Edit by edit on a minibinder for a clostridial UPF0102 protein

The target was UPF0102 protein EubceDRAFT1_0447, from Clostridia: MNKRKIGTDYEEQAARYLEEQGLRLLSRNYRCRIGEIDLVAFEPATKTVAFVEVKYRTDAEAGLPEEAVTEGKQRTICRVADHYRMRKHLGDDYSFRFDVIAIQGQSLRYYKNAFDYI

The starting design was a 68-residue minibinder: RRIRIEIHFRGKFSRREVRRMFRAQLRRVYRAERRGRNAVLGAFRILRARGRLNPDGSATITFDLEVQ

This is the structural model for those sequences.
């Protein structure tokens, strides 16, 4: 199975999980010249738009280290999020955050507010 | 089969806040159980549920589930 197909399958699982958590999916695979964001979701309870990175690891990659997104990737996500906010005319009455979903074997880890805007 | 879901909240929380967060998450999981489906899990039974205030002030909520 190629990397693109594997990533799409896990992104769908993450999307369904976010909906079960009460979020509404706004976009999948949002792209611009700067880069891409895997999922964009809205949390009505807090009026927050979450920019979500989805990571997949096999069971063979087991370990307990932080499911960190590199600083470079964080910067890219922030720039794409800026583009999204401009394109969708989202103003100061919305809150924004950056989340990570890590899926490994039979485990799903959801890191809410995983990193700050930079 | 058995599945673990962990929800990690970055920040600084009090024990009272973690209890509130835990009850909210538990309510969501019981709601999904009553519907008999979860998009990731399908039909499931809760084996263990835990809310934890971590030493750094962050919070973790963990569910261990059995899925048919």
């Amino acid at each position: 199975m190629n990397k693109r197909k594997i990533g799409t399958d896990y992104e769908e699982q993450a999307a369904r999980y976010l909906e079960e958590q009460g979020l509404r999916l706004l976009s999948r695979n949002y792209r611009c010249r700067i880069g891409e964001i895997d999922l964009v979701a809205f949390e009505p309870a807090t009026k927050t738009v979450a920019f979500v990175e989805v990571k997949y690891r096999t069971d063979a990659e087991a370990g307990l280290p932080e499911e960190a997104v590199t600083e470079g990737k964080q910067r890219t996500i922030c720039r794409v999020a800026d583009h999204y906010r401009m394109r969708k005319h989202l103003g100061d009455d919305y809150s924004f955050r950056f989340d990570v979903i890590a899926i490994q074997g039979q485990s799903l880890r959801y890191y809410k507010n995983a990193f700050d805007y930079i | 089969r058995r599945i673990r879901i962990e929800i990690h909240f970055r920040g600084k929380f009090s024990r009272r806040e973690v209890r509130r967060m835990f009850r909210a998450q538990l309510r969501r999981v019981y709601r999904a159980e009553r519907r008999g489906r979860n998009a990731v899990l399908g039909a499931f039974r809760i084996l263990r549920a835990r809310g934890r205030l971590n030493p750094d002030g962050s919070a973790t909520i963990t569910f261990d589930l059995e899925v048919q």

The site combined a strand edge with a neighbouring helix. The binder's first strand paired with the target's backbone from Q106 to K112, and binder R10 reached the loop beyond. The binder's first helix and the loop after it met the target helix carrying R16, Y17, E20 and Q21. Every structure and outcome here was computed, and none was measured.

Each trial was built on, and compared with, the best sequence so far, called the working design. Edits always name binder residues.

Trial 1 was E6P/N38L. E6, in the first strand, paired its backbone with target L108 and Y110 and formed a salt bridge with R109, while the loop residue N38 hydrogen-bonded to target E20. The edits left the binder with much weaker predicted binding, and no reliable bound arrangement emerged. Proline lacks the amide hydrogen used in strand pairing, and leucine's side chain cannot hydrogen-bond, so either could have been responsible.

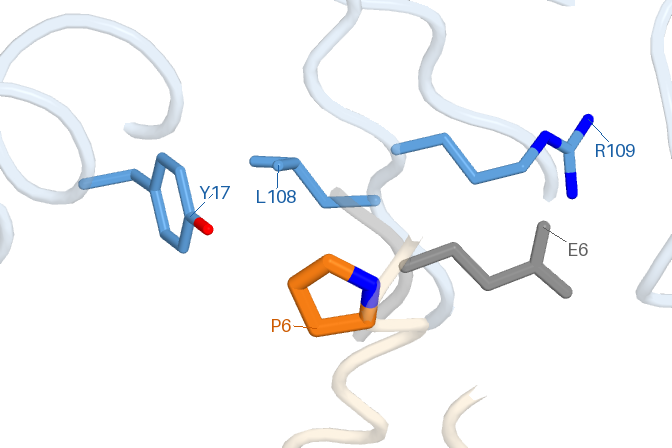
E6P is shown with target Y17, L108 and R109, with the old side chain gray, the new one orange and target residues blue. Throughout, dashed lines are the polar contacts of just the one model drawn; only those that persist from model to model count as bonds in the text.

Trial 2, E6W/I7M, replaced the same glutamate and its neighbour I7, which rested against target Y110. This sequence was predicted to bind far more loosely and could not be placed on the target with confidence. Losing the charge opposite target R109 was a plausible cause, though the methionine may also have contributed.

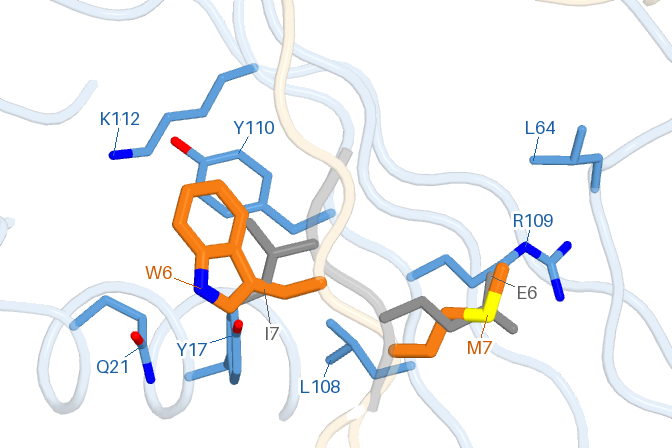
E6W/I7M is shown with target residues including L108, R109, Y110 and K112.

Trial 3 was R28Y, in the binder's first helix. R28 lay against target Q21 and hydrogen-bonded to its backbone. Predicted binding went down, and the binder's position became uncertain. A rigid tyrosine probably could not reach the backbone oxygen as the long, flexible arginine had.

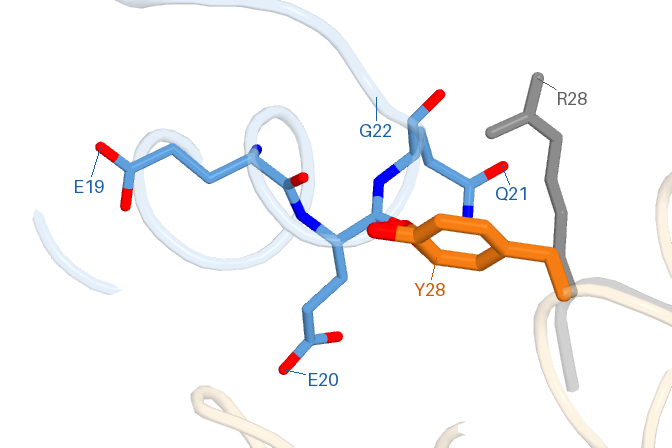
R28Y is shown with target E19, E20, Q21 and G22.

Trial 4, N38S/A39K, changed the binder's loop. N38 hydrogen-bonded to target E20, while A39 touched target R16 and E20 and bonded to E20 through its backbone. Predicted affinity increased, and this became the working design. S38 kept the hydrogen bond to target E20, as did the backbone of K39. A compact polar group and a positive charge may have suited this acidic patch, but their contributions could not be separated.

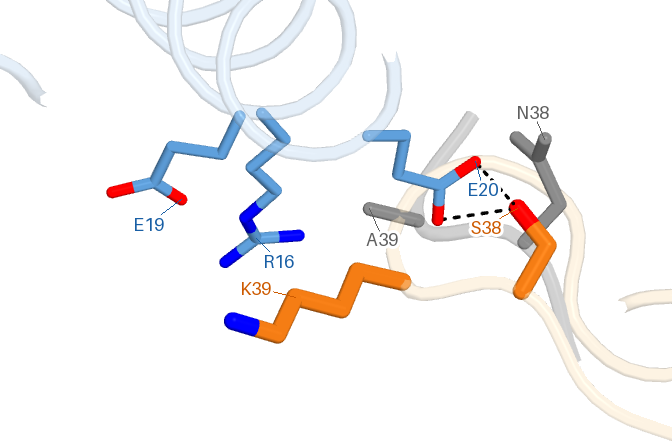
N38S/A39K is shown with target R16, E19 and E20.

Trial 5 was E6V, which changed only the salt-bridge partner of target R109. Modelled engagement of the target was reduced, with no dependable picture of the complex. Valine generally sits well in strands, so the loss suggested that the glutamate's side chain mattered in addition to its backbone pairing.

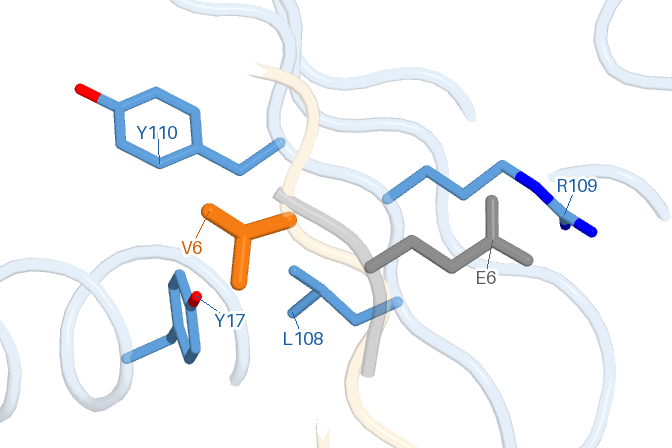
E6V is shown with target Y17, L108, R109 and Y110.

Trial 6 was H8Y. H8 paired its backbone with target Y110 and K112 and leaned on Y111. The variant seemed, in the prediction, to bind less strongly than the working design. The binder docked differently, with Y8 against target Y17 and L108 and paired with the backbone of L108. The larger ring may have fitted poorly beside target Y111.

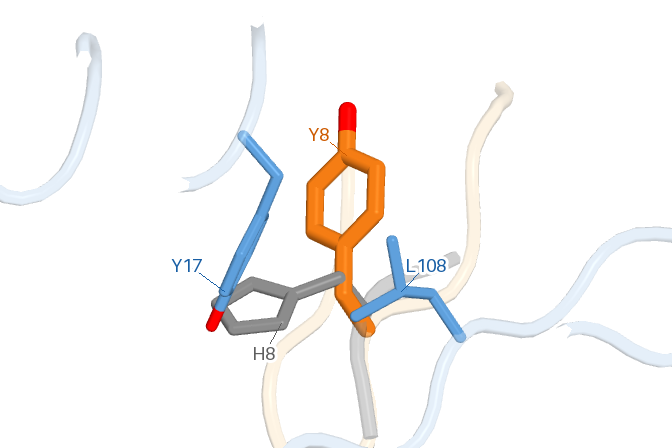
H8Y is shown with target Y17 and L108, with the old binder laid onto the new pose.

Trial 7 was I7F, at a strand residue nestled against target Y110 and K112. The edit left predicted binding much weaker and the docking unresolved. Both side chains are hydrophobic, so the likely problem was shape, with a broad ring replacing a compact, branched group.

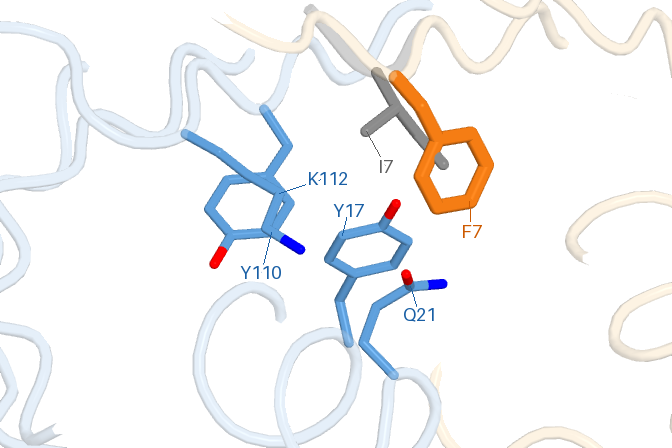
The I7F variant is laid onto the earlier design's pose, with target Y17, Q21, Y110 and K112.

Trial 8 was I3V/A32I. I3, early in the strand, touched target Q106, while A32, in the helix, had no lasting contact with the target. This sequence was predicted to bind far more tightly and became the working design. V3 still met target Q106, I32 now reached target E20, and binder K39 gained contact with target R16. The larger side chain at 32 may have filled a gap between the helices, although neither edit was tried alone.

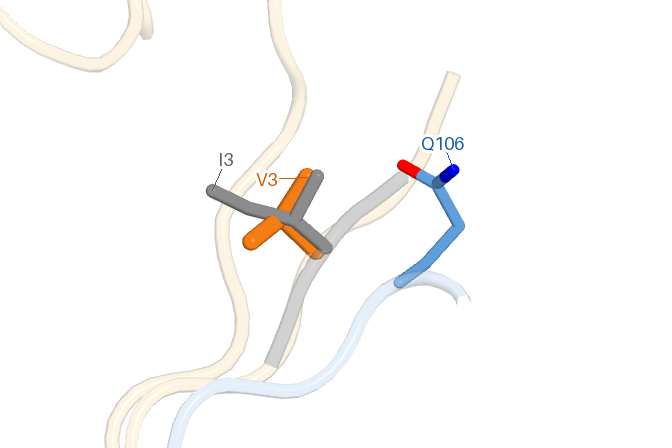
I3V is shown with target Q106.

Trial 9 was R28I/A43P. R28 held the backbone of target Q21, whereas the loop residue A43 had no consistent partner on the target. Predicted binding fell steeply, and no trustworthy complex was obtained. Isoleucine could not supply arginine's side-chain hydrogen bond, and proline may also have distorted the loop.

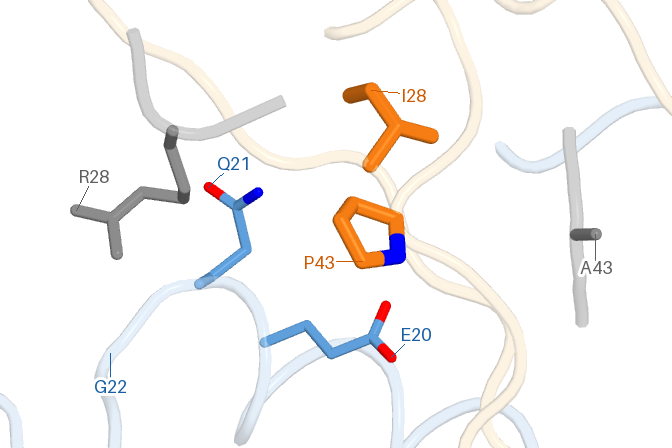
The R28I/A43P variant is laid onto the earlier design's pose, with target E20, Q21 and G22.

Trial 10 was I7Y. In this working design, I7 rested against target K112. Computed affinity decreased sharply, and the binder had no well-defined placement. Together with I7F, this suggested that position 7 had little room for an aromatic ring, with or without a hydroxyl.

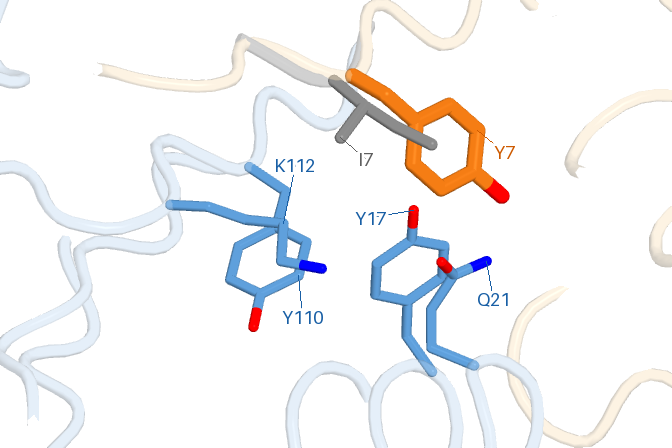
The I7Y variant is laid onto the earlier design's pose, with target Y17, Q21, Y110 and K112.

Trial 11 was K39Y. K39 lay along target R16 and hydrogen-bonded to target E20 through its own backbone. Predicted engagement was greatly reduced. Y39 kept those same interactions, so the contacts did not explain the result. One possibility was the loss of positive charge near target E19 and E20.

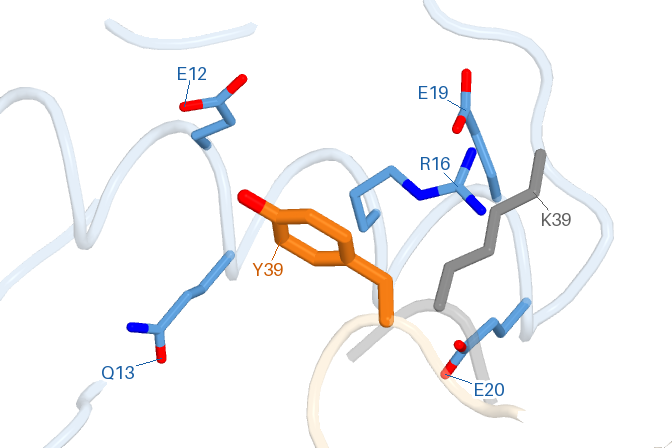
K39Y is shown with target E12, Q13, R16, E19 and E20.

Trial 12 was F9V, at the end of the first strand, where F9 touched target K112. The variant appeared in the model to bind more strongly, and it became the working design. V9 touched the same lysine, so no new contact accounted for the gain. Valine's preference for strands may have steadied the pairing on either side.

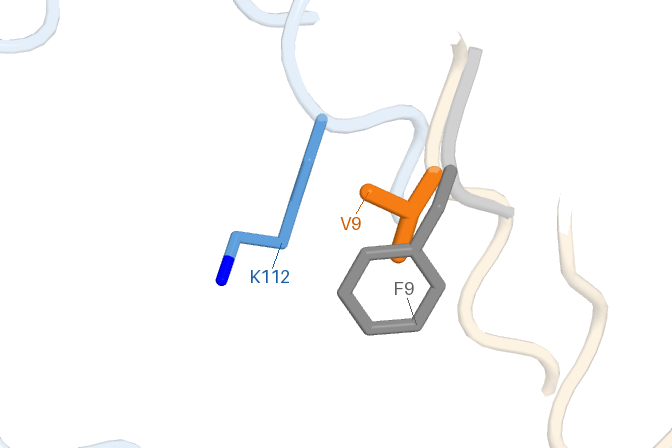
F9V is shown with target K112.

Trial 13 was I32L/K39P. I32 pressed against target E20. K39 met target R16, bonded to E20 through its backbone and by now also formed a salt bridge with E19. The edits left the binder with a much looser predicted hold. It shifted, with L32 only grazing target E20 and P39 scarcely reaching R16 and E20. Proline removed both a charge and an amide hydrogen, which probably hurt, though leucine's different branching could have added to the loss.

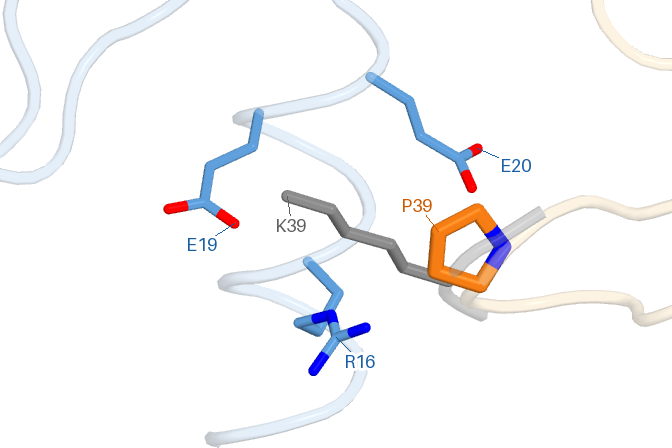
K39P is shown with target R16, E19 and E20.

Trial 14 was R4W/Q25H. R4 paired its backbone with target Q106 and L108, and Q25, in the helix, hydrogen-bonded to target Q21. This sequence was predicted to bind far more loosely. The binder sat differently, with W4 paired and packed against target K112 and H25 just brushing target R109. The bulky tryptophan, the loss of the glutamine's bond, or both may have disfavored the original alignment.

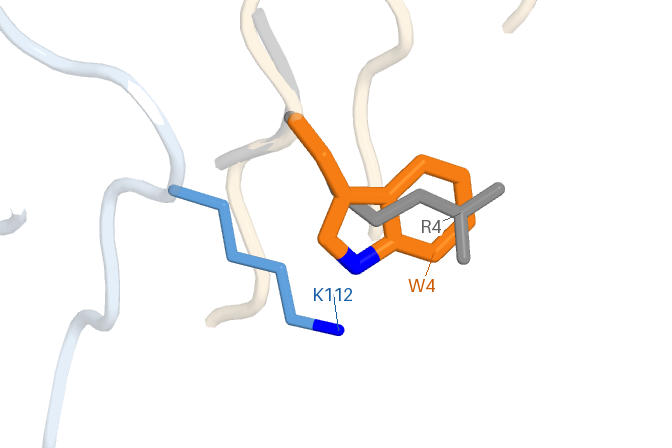
R4W is shown with target K112, with the old binder laid onto the new pose.

Trial 15 was R28L. At this stage R28 lay against target Q21 and hydrogen-bonded to the backbones of E20 and Q21. Predicted binding moved sharply downward. L28 still touched target Q21 but made no hydrogen bonds to the target, and elsewhere binder R10 and K39 lost their packing against target F115 and R16, respectively. Arginine probably capped the exposed backbone oxygens at the end of the target helix, a role that would also explain the losses with tyrosine and isoleucine.

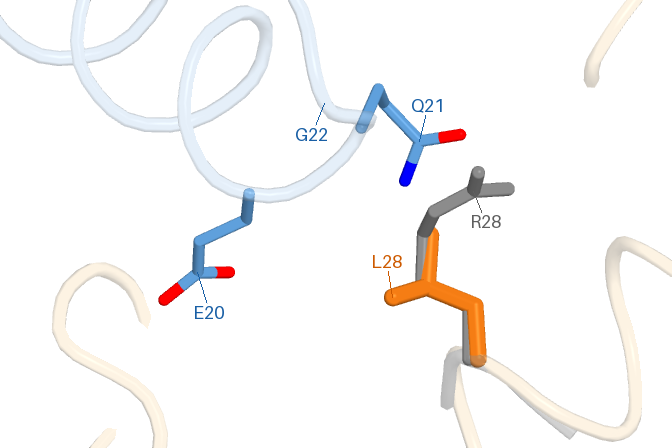
R28L is shown with target E20, Q21 and G22.

Trial 16 was V40N, at a loop residue that rested against target R16 and Y17. Predicted affinity increased, and the variant became the working design. N40 touched target Q13 and R16, hydrogen-bonded to the backbone of Q13 and used its own backbone to bond to Q106. Binder V3 and L41 settled against target Q106, while binder R4 traded its backbone bond with Q106 for one to S107. A polar side chain seemed to help the loop bridge the target's helix and the start of its strand.

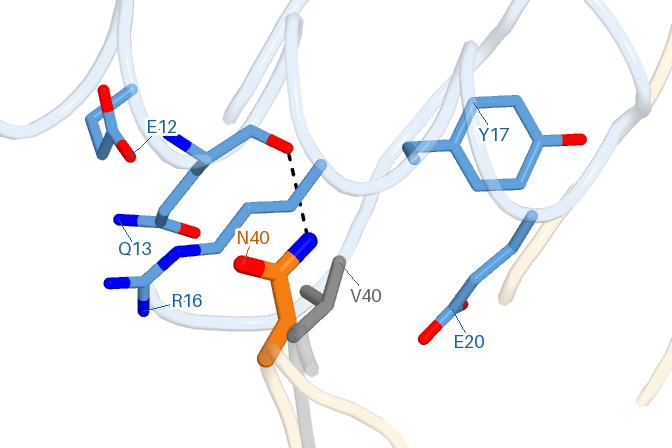
V40N is shown with target E12, Q13, R16, Y17 and E20.

Trial 17 was R10M. R10 paired its backbone with target K112, hydrogen-bonded to N113, lay against N113 and F115, and formed a salt bridge with D116. Modelled engagement was greatly reduced. The binder adopted another arrangement, with M10 pairing with target Q106 at the opposite end of the strand. Methionine is long but lacks arginine's charged, hydrogen-bonding tip, which had probably helped keep the strands in register.

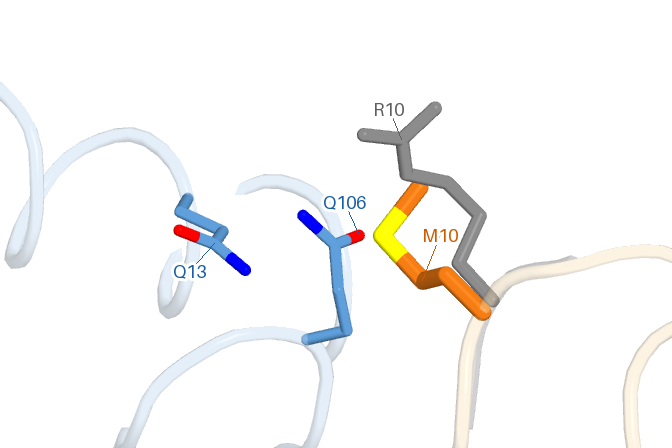
R10M is shown with target Q13 and Q106, with the old binder laid onto the new pose.

The best design in the series came from trial 16. It carried I3V/F9V/A32I/N38S/A39K/V40N, had a confidently modelled interface and ranked far above the start in predicted binding.

Its sequence was: RRVRIEIHVRGKFSRREVRRMFRAQLRRVYRIERRGRSKNLGAFRILRARGRLNPDGSATITFDLEVQ

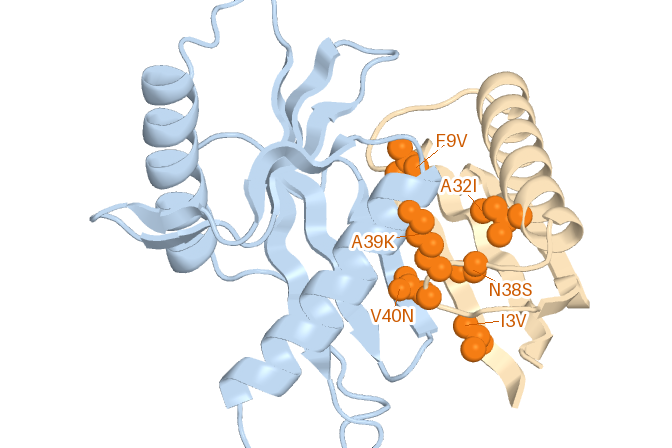
The whole final complex is shown with the target pale blue, the binder pale orange and the side chains that differ from the start as orange spheres.

Against this target, the predictions favored a binder strand paired along target S107 to K112, with complementary charges to hold it in place: glutamate at binder position 6 facing target R109, and arginine at 10 reaching target N113 and D116. Compact, branched side chains suited the strand, with isoleucine at 7 and valine at 9 both preferred to phenylalanine, and histidine outranked tyrosine at 8. Binder I5 covered target Y17 and L108 but was never varied.

Along the target helix, the predictions favored arginine at binder position 28 for the backbone of target E20 and Q21, and asparagine at 40 for the backbone of target Q13. Serine at 38 with lysine at 39 suited the acidic target E19 and E20, and isoleucine at 32 with valine at 3 was also favored as a pair. They argued against aromatic rings at 7, tyrosine at 8 or 39, and uncharged replacements at 6, 10, 28 or 39. Proline also looked best avoided wherever the binder's backbone bonded to the target, though it was only tried alongside other edits.